Reading mutations at an antibody interface with anaphase-promoting complex subunit 2

The surface this antibody covers is made mostly of helices and adjoining loops, where leucine, methionine and aromatic side chains lie among polar groups and exposed backbone. It belongs to the target, an anaphase-promoting complex subunit 2 C-terminal domain-containing protein from Protostomia.

Target sequence: MFASQVFWSYILGMLTNLGGLSLDRIHSMLRMFALGGVSEAGECTRQQLRHFLEGKLREGQLICEDDLYKLP

Starting antibody Fv: VH: QVQLVQSGGEVKKPGASVKVSCKASGYISEINIISWVRQAPGQGLEWMGWIDLGESTTKYAQKVQGRVSMTIDTHTSTANMELRSLRSDDTAVYYCAKLEIFLERFTVLLAIDVWGQGTTVTVSS VL: DVVMTQSPLSLPVTLGQPASISCRSSQSLLHNNGNNYVSWFQQRPGQSPRRLIYKASNRDSGVPDRFSGSGSGTDFTLKISRVEAEDVGVYYCMQGLQYPYTFGGGTKVEIK

This is the structural model for those sequences.
């Protein structure tokens, strides 16, 4: 269900182009990108996204400052 | 359709500051970004920076970093760009432009779709 | 920063004849998804820029079909098949692949 490689590609694009973003902003954009009603991205909960981002933090692929997720 | 209407032209002396406003009419959503681009007389277009409407976060071009501030007033749908410590080579037409965030296959991109009419700033002694 | 180099800087053309404008980037603008992130803008005298082409070859809504874009990687071309009087102005390429987004130096199209 949760296609982590696909979500990471979009999150990487967001952070590359927009800079630091909050959890809610990333979640909101992923939900908007799941247009079409049946997309797997539209089924990602805020908590699932938080858990995914925590994994990326532990792996060193993200940093978080002042509740904004950024690329290192 | 969104239209961007900018404040009027200004004449400034070196060392002063200028504030250019950019008011959006029509629908504007949280996924939009306002970008600022300038054009010196007889020269090409130069990116200055942008402000994300959803987070009010900014990115500035290195050439103007430290001298520029970009803000948004969501009540009035007005973006503002302030350039401080003006020099004669800051003489230019300043444009605001709307960037739309959109999904491409495996990435998120930005595209300029609407420009303001431009604001002439002249810096002379 | 990605450098965008346009040629020629000035392009006098005869009405009804074709025009061709070149843009070269210092890095590939081809994304792994198969798209090239180059836009072309037209700036008529005294006006703000207007987008003509996005993703190298896609014509924006309302743009006449005499305008076309092509190219991939680092080399891109804007063509006007039959220049009309209203086509006078300066044309810019812009890369939209990575921050900071950068413009070419411009090509001024004039009628001979």
């Amino acid at each position: 269900m949760f296609a982590s490689q696909v979500f990471w590609s979009y999150i990487l694009g967001m952070l590359t182009n927009l800079g630091g973003l909050s959890l809610d902003r990333i979640h909101s954009m992923l939900r908007m990108f799941a247009l079409g009603g049946v997309s797997e991205a539209g089924e990602c909960t805020r908590q699932q996204l938080r858990h995914f981002l925590e994994g990326k933090l532990r792996e060193g692929q993200l940093i978080c400052e002042d509740d904004l997720y950024k690329l290192p | 359709q969104v239209q961007l209407v900018q404040s009027g032209g200004e004449v400034k002396k070196p060392g002063a500051s200028v504030k250019v406003s950019c008011k959006a009419s029509g629908y504007i959503s949280e996924i939009n970004i306002i970008s600022w681009v300038r054009q010196a007389p007889g020269q090409g277009l130069e990116w200055m920076g942008w402000i994300d409407l959803g987070e009010s976060t900014t990115k500035y071009a290195q050439k103007v970093q430290g001298r520029v501030s970009m803000t948004i007033d969501t009540h009035t749908s007005t973006a503002n760009m302030e350039l401080r410590s003006l020099r004669s080579d800051d003489t230019a037409v300043y444009y605001c432009a709307k960037l739309e965030i959109f999904l491409e296959r495996f990435t998120v991109l930005l595209a300029i779709d609407v420009w303001g009419q431009g604001t002439t700033v002249t810096v002379s002694s | 920063d990605v450098v965008m180099t346009q040629s020629p800087l000035s392009l006098p053309v005869t009405l009804g004849q074709p025009a061709s404008i070149s843009c070269r980037s210092s890095q590939s603008l081809l994304h792994n998804n198969g798209n090239n992130y180059v836009s072309w803008f037209q700036q008529r005298p005294g006006q703000s820029p207007r987008r003509l082409i996005y993703k190298a070859s896609n014509r924006d809504s309302g743009v006449p079909d005499r305008f076309s874009g092509s190219g991939s990687g680092t080399d891109f071309t804007l063509k006007i098949s039959r220049v009309e009087a209203e086509d006078v102005g300066v044309y810019y390429c812009m890369q939209g692949l990575q921050y900071p987004y950068t413009f070419g130096g411009g090509t001024k199209v004039e009628i001979k």

All structures and binding changes here come from computation, and none has been checked by experiment. Antibody residues are marked VH or VL and numbered sequentially along each chain.

Round 1. Q: What happens to binding when the starting design carries S to R at position 56 and L to F at position 109, both in VH?

A: Binding probably improves, and both mutations are kept. The starting design cannot be placed reliably on the target, so there are no earlier contacts to compare. Neither VH R56 in CDR-H2 nor VH F109 in CDR-H3 touches the target consistently, which leaves the gain unexplained.

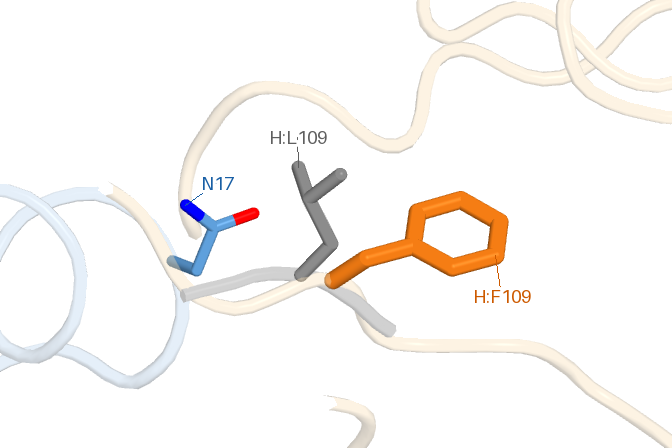
VH L to F at position 109 near target N17, with the old side chain gray, the new one orange and the target blue. Here and below, any dashes link polar atoms that lie close in one sampled model; the text counts only contacts that most of the models share.

Round 2. Q: With W to V at VH position 50 and Y to Q at VL position 99, is binding stronger or weaker?

A: Weaker, by prediction, so both are dropped. VH W50 in CDR-H2 rests against target L18, a contact valine loses. VL Y99 in CDR-L3 makes a backbone-to-backbone hydrogen bond with target T16 and lies against N17, L18 and G19, whereas glutamine only bonds to the N17 backbone. Less aromatic cover over target L18 is a plausible cause, though neither mutation is tested alone.

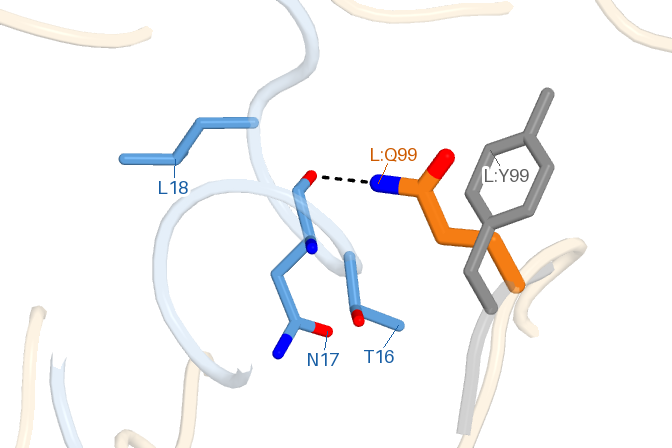
VL Y to Q at position 99 beside target T16, N17 and L18, with the old binder overlaid on the new pose.

Round 3. Q: Do L to F at position 53 and T to A at position 107, both in VH, make a poorer binder than the best design so far?

A: Yes, a poorer binder is predicted, and the pair is discarded. Beforehand, VH L53 in CDR-H2 has no lasting contact, and VH T107 in CDR-H3 just grazes target Y10, G13 and N17. The variant has no dependable pose, and either mutation could be responsible.

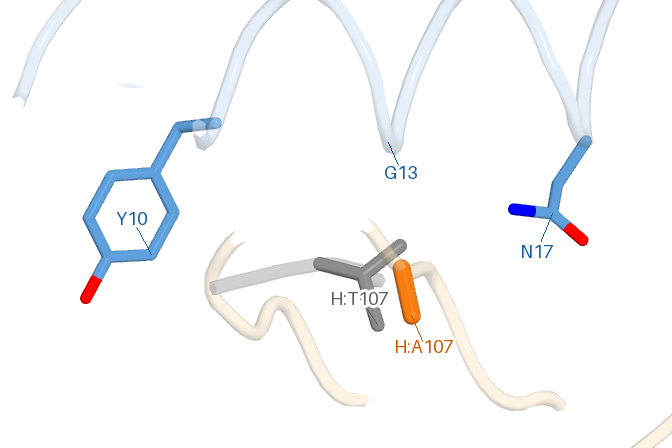
VH T to A at position 107, with target Y10, G13 and N17.

Round 4. Q: How does binding respond to F to Q at VH position 106?

A: It probably deteriorates, so phenylalanine stays. VH F106 in CDR-H3 hydrogen-bonds through its backbone to target Y10, and with glutamine the antibody's placement becomes uncertain. Glutamine has the same backbone, which suggests that the ring helps seat the loop.

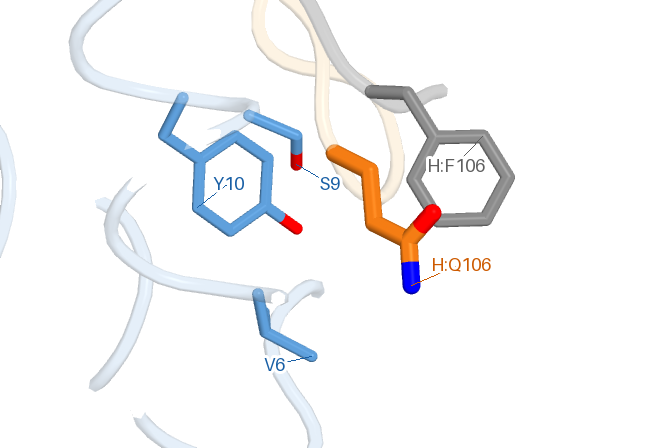
VH F to Q at position 106, with target V6, S9 and Y10.

Round 5. Q: Which word fits binding after V to Q at VH position 108, stronger or weaker?

A: Much weaker, the prediction says, and the mutation is rejected. VH V108 in CDR-H3 nestles against target M14, N17 and F33 while its backbone bonds to N17. Glutamine yields no trustworthy pose, probably because a longer, polar side chain suits this largely greasy spot badly.

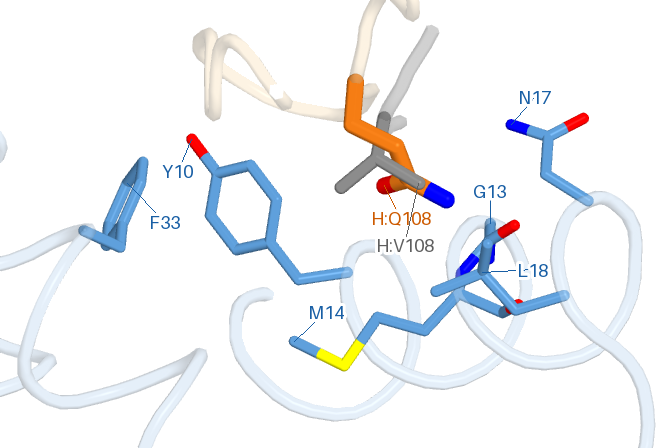
VH V to Q at position 108 among target Y10, G13, M14, N17, L18 and F33.

Round 6. Q: Is the variant with N to S at VL position 32 a poorer binder than the best design so far?

A: No, it is predicted to bind better, and serine is carried forward. Neither residue at this CDR-L1 position holds a contact with the target, so the interface offers no direct explanation.

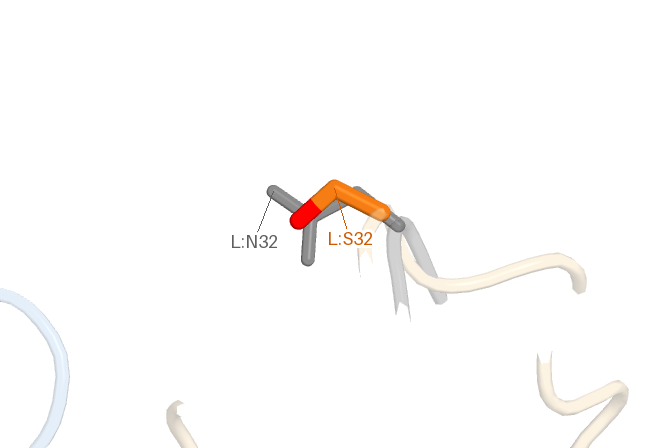
VL N to S at position 32, with no target residue near enough to draw.

Round 7. Q: What happens to binding with T to H at VH position 107?

A: It probably deteriorates, and threonine stays. Where VH T107 brushes target Y10, G13 and N17, histidine forms a hydrogen bond to N17, but the pose shifts. New contacts appear, including VH R105 with target S9, while VH E30 leaves target M32 and VH K59 loses its bond to the target L18 backbone and its contact with G19. The ring may be too bulky for the original fit.

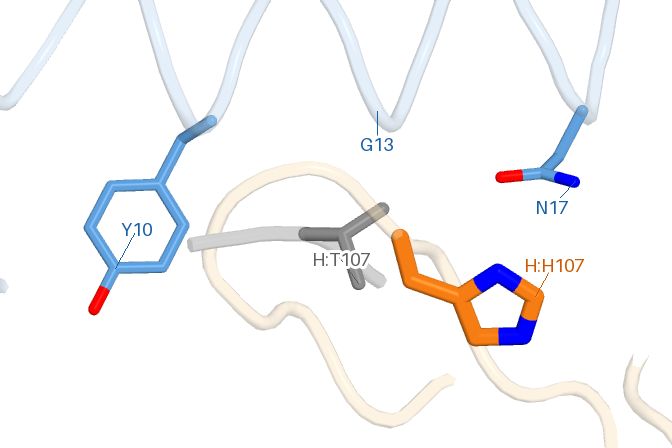
VH T to H at position 107, with target Y10, G13 and N17.

Round 8. Q: Is binding stronger or weaker with E to D at VH position 55?

A: Neither; it is computed to be about equal, and glutamate is retained. VH E55 in CDR-H2 hydrogen-bonds to the backbone and side chain of target S22 and leans on R25. The shorter aspartate keeps only the R25 contact, hinting that the S22 bonds add little.

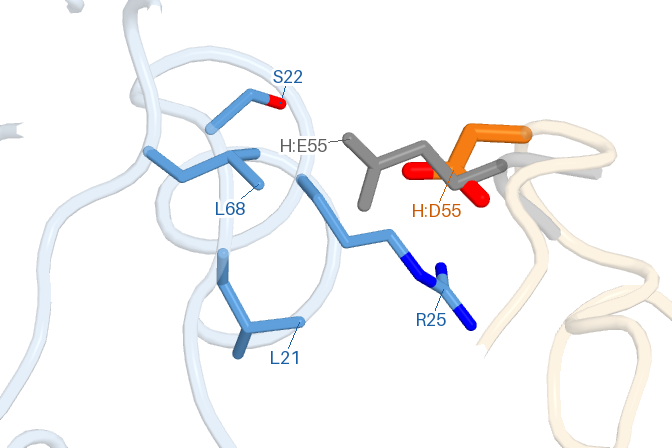
VH E to D at position 55, with target L21, S22, R25 and L68.

Round 9. Q: Do I to F at VH position 31 and L to T at VL position 97 give a poorer binder?

A: No, an equivalent one is expected, and neither is adopted. In CDR-H1, VH I31 touches target M32, and phenylalanine reaches M29 too, although VH E30 loses its own M32 contact. These changes may cancel out. VL position 97 in CDR-L3 skims target T16 and N17 with either side chain.

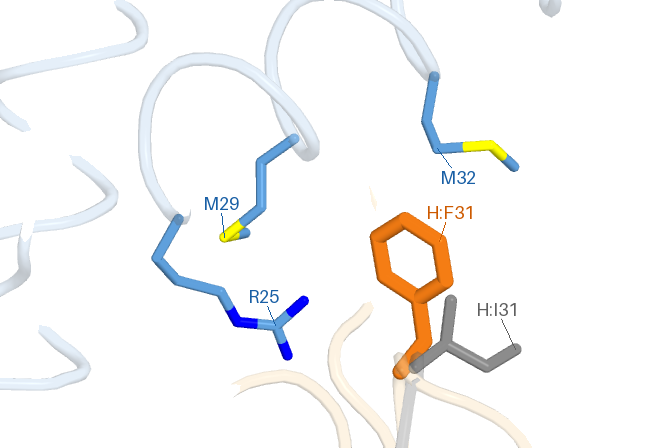
VH I to F at position 31, with target R25, M29 and M32.

Round 10. Q: What becomes of binding when VH carries K to L at position 59 and I to D at position 101?

A: It probably deteriorates sharply, and both are dropped. VH K59 in CDR-H2 bonds to the backbone of target L18 and G20, and VH I101 in CDR-H3 sits against target L18, M29 and F33. No reliable pose remains afterward. Leucine's side chain cannot donate hydrogen bonds, and aspartate brings charge to a hydrophobic patch, so either could do the damage.

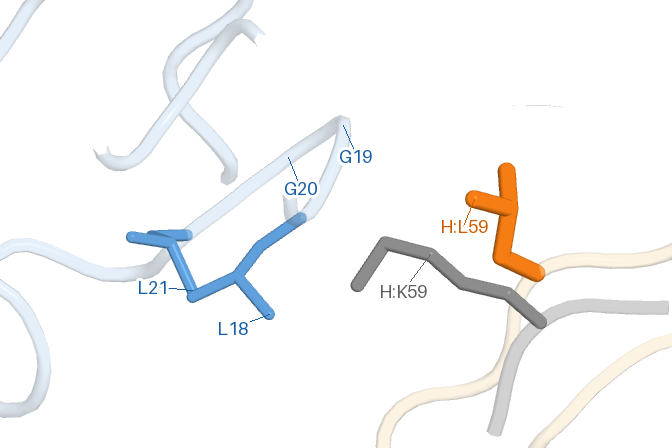
VH K to L at position 59, with target L18, G19, G20 and L21.

Round 11. Q: Stronger or weaker: how is binding with E to T at position 104 and T to S at position 107, both in VH?

A: Weaker in the model, so neither is kept. VH position 104 in CDR-H3 grazes target Y10 before and after, while VH S107 stays near target G13 and N17 but no longer reaches Y10. VH R105 gains contacts with target S9 and Y10, yet VH E30 and K59 lose the same ones as in round 7. The mutations' effects cannot be separated.

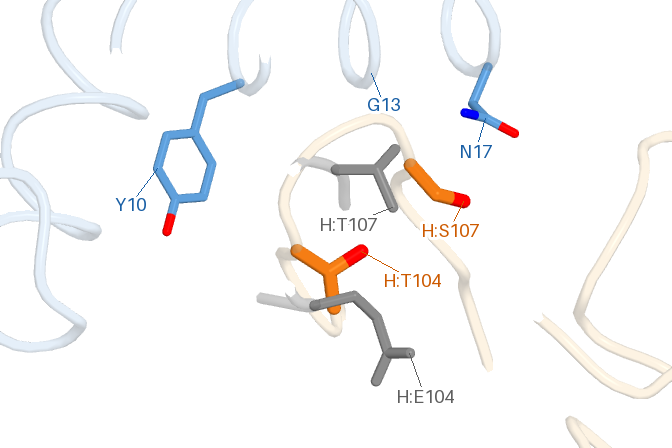
VH T to S at position 107 and E to T at position 104, with target Y10, G13 and N17.

Round 12. Q: Does T to A at VH position 107, on its own, make a poorer binder than the best design so far?

A: Yes, by prediction, and it is discarded. Alanine gives up threonine's light contacts with target Y10, G13 and N17. VH R105 gains a salt bridge to target E40, but the losses include hydrogen bonds from VH F106 to target Y10 and from VH K59 to target L18. Threonine may help position the surrounding loop.

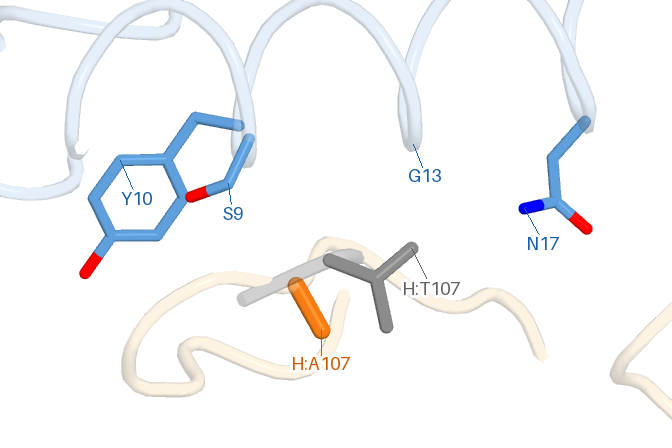
VH T to A at position 107, with target S9, Y10, G13 and N17.

Round 13. Q: What happens to binding with Y to N at VL position 99?

A: It probably deteriorates, so tyrosine stays. Asparagine keeps neither the backbone bond to target T16 nor the packing along N17, L18 and G19. As with glutamine in round 2, an amide seems a poor substitute for the broad ring.

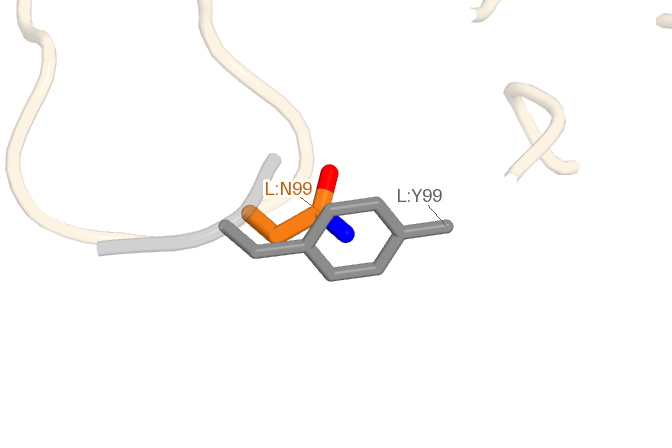
VL Y to N at position 99, with the old binder overlaid on the new pose and no target residue near enough to draw.

Round 14. Q: Is binding stronger or weaker with Y to K at VL position 101?

A: Stronger, as modelled, and lysine joins the best design so far. VL Y101 in CDR-L3 makes no persistent contact, whereas lysine hydrogen-bonds to both the backbone and side chain of target N17. Its flexible, amine-tipped chain suits those oxygen acceptors, apparently outweighing the lost packing of VL Y99 on target N17 and VH F106 on target S9.

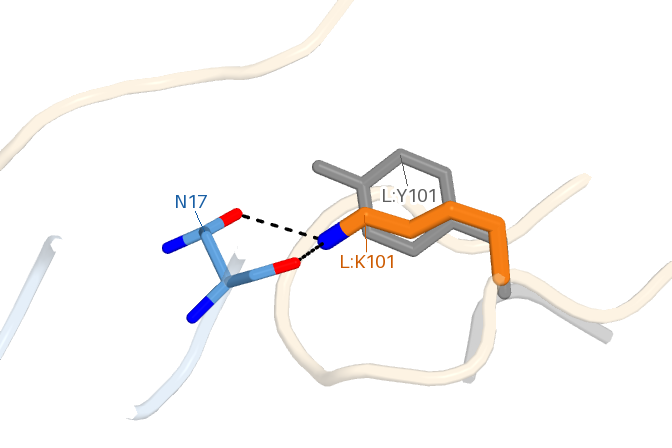
VL Y to K at position 101, with target N17.

Round 15. Q: Is a variant with G to D at VH position 54 and G to L at VL position 96 a poorer binder?

A: Yes, it is predicted to be far poorer, and both glycines stay. VH G54 in CDR-H2 lightly touches target R25, as VL G96 in CDR-L3 does target N17. The variant cannot be placed with confidence. Added side chains may crowd the interface or strain a loop, though which position matters is unresolved.

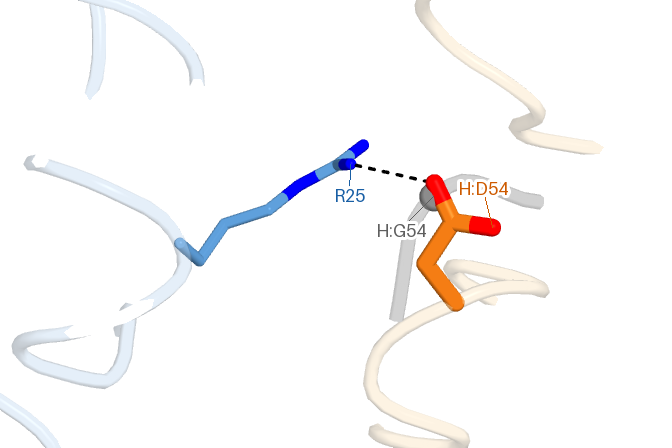
VH G to D at position 54, with target R25.

Round 16. Q: With VL K101 now present, what does T to A at VH position 107 do to binding?

A: Binding probably deteriorates greatly, and threonine is retained. VH T107 skims target S9, Y10, G13 and N17, while alanine grazes only Y10, and VH V108 gains packing on target Y10 and G13. Such light contacts do not explain the size of the loss. Taken with the histidine and serine variants, this suggests the loop needs threonine's small, branched shape.

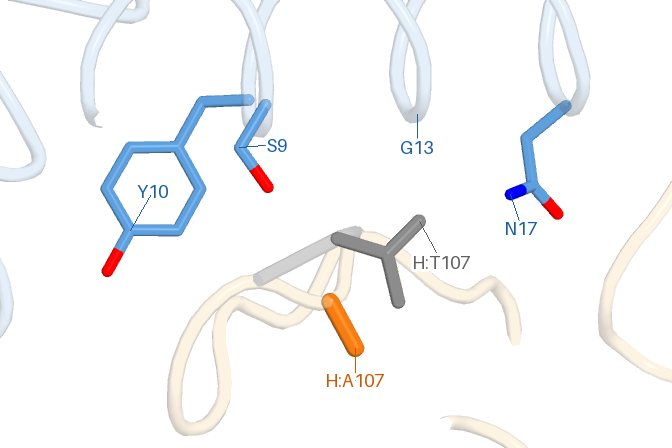
VH T to A at position 107 beside target S9, Y10, G13 and N17.

Round 17. Q: Which describes binding with V to L at VL position 38, stronger or weaker?

A: Neither; predicted binding is about equal, and valine stays. This CDR-L1 position does not engage the target with either of these similar side chains.

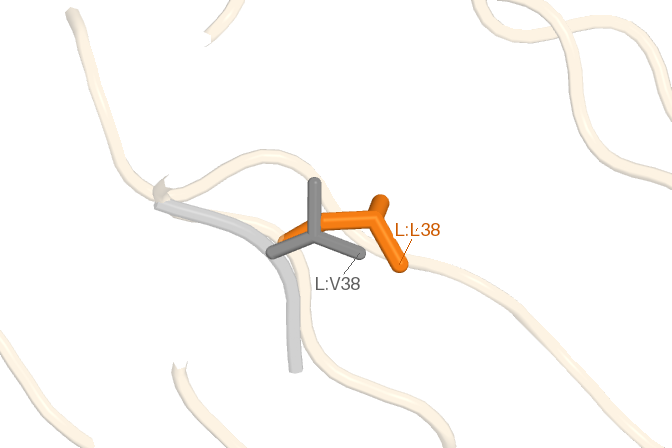
VL V to L at position 38, with no target residue near enough to draw.

Round 18. Q: Do L to F at position 103 and F to Y at position 106, both in VH, make a poorer binder than the best design so far?

A: No, a better binder is predicted, and both CDR-H3 mutations are kept. VH L103 touches target Y10 and F33, whereas phenylalanine lies against M29, M32 and F33, good partners for an aromatic ring. VH F106 contacts target V6 and bonds to Y10, whereas tyrosine rests on S9 and Y10. Among other shifts, VH R105 gains a salt bridge to target E40, and VH I101 leaves target L18. The credit belongs to the pair.

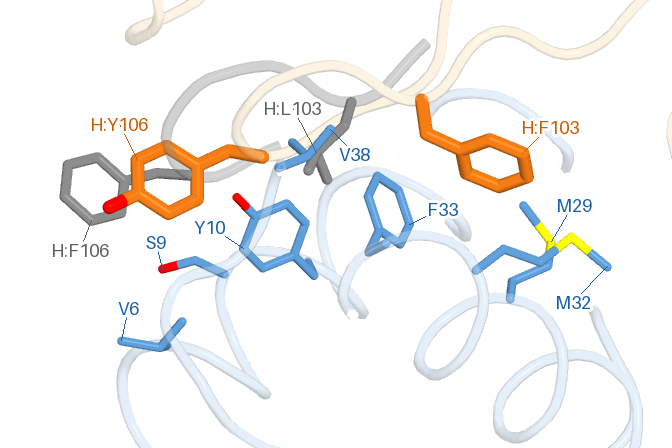
VH L to F at position 103 and F to Y at position 106, with target V6, S9, Y10, M29, M32, F33 and V38.

The best design overall comes from round 18: VH: QVQLVQSGGEVKKPGASVKVSCKASGYISEINIISWVRQAPGQGLEWMGWIDLGERTTKYAQKVQGRVSMTIDTHTSTANMELRSLRSDDTAVYYCAKLEIFFERYTVFLAIDVWGQGTTVTVSS VL: DVVMTQSPLSLPVTLGQPASISCRSSQSLLHSNGNNYVSWFQQRPGQSPRRLIYKASNRDSGVPDRFSGSGSGTDFTLKISRVEAEDVGVYYCMQGLQYPKTFGGGTKVEIK

It carries VH R56, F103, Y106 and F109 with VL S32 and K101. It is predicted to bind far better than the start, through a confidently modelled interface.

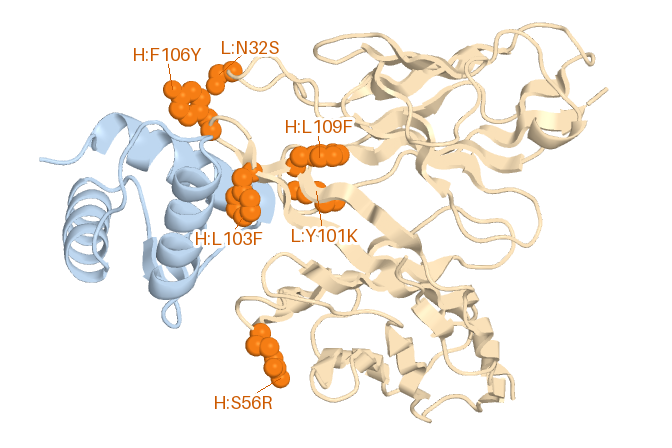
The whole final complex, with the target pale blue, the binder pale orange and the side chains that differ from the start as orange spheres.

Against this target, the predictions favor hydrogen bonds along the stretch from T16 to G20. Lysines at VL 101 and VH 59 supply them through their side chains, and VL G96, L97 and Y99 and VH V108 through their backbones. They also favor hydrophobic cover: VH W50, V108 and L110 and VL Y99 around target L18, VH F103 on target M29, M32 and F33, and an aromatic ring at VH 106 beside target Y10. Salt bridges join VH D52 to target R25 and VH R105 to target E40, though neither antibody residue is varied here.

The predictions disfavor amides at VH 106, VH 108 and VL 99, and every tested variant that replaces VH T107, despite its faint contacts. Paired mutations add less certain warnings against losing VH W50 or K59, putting charge at VH 101, or enlarging the glycines at VH 54 and VL 96.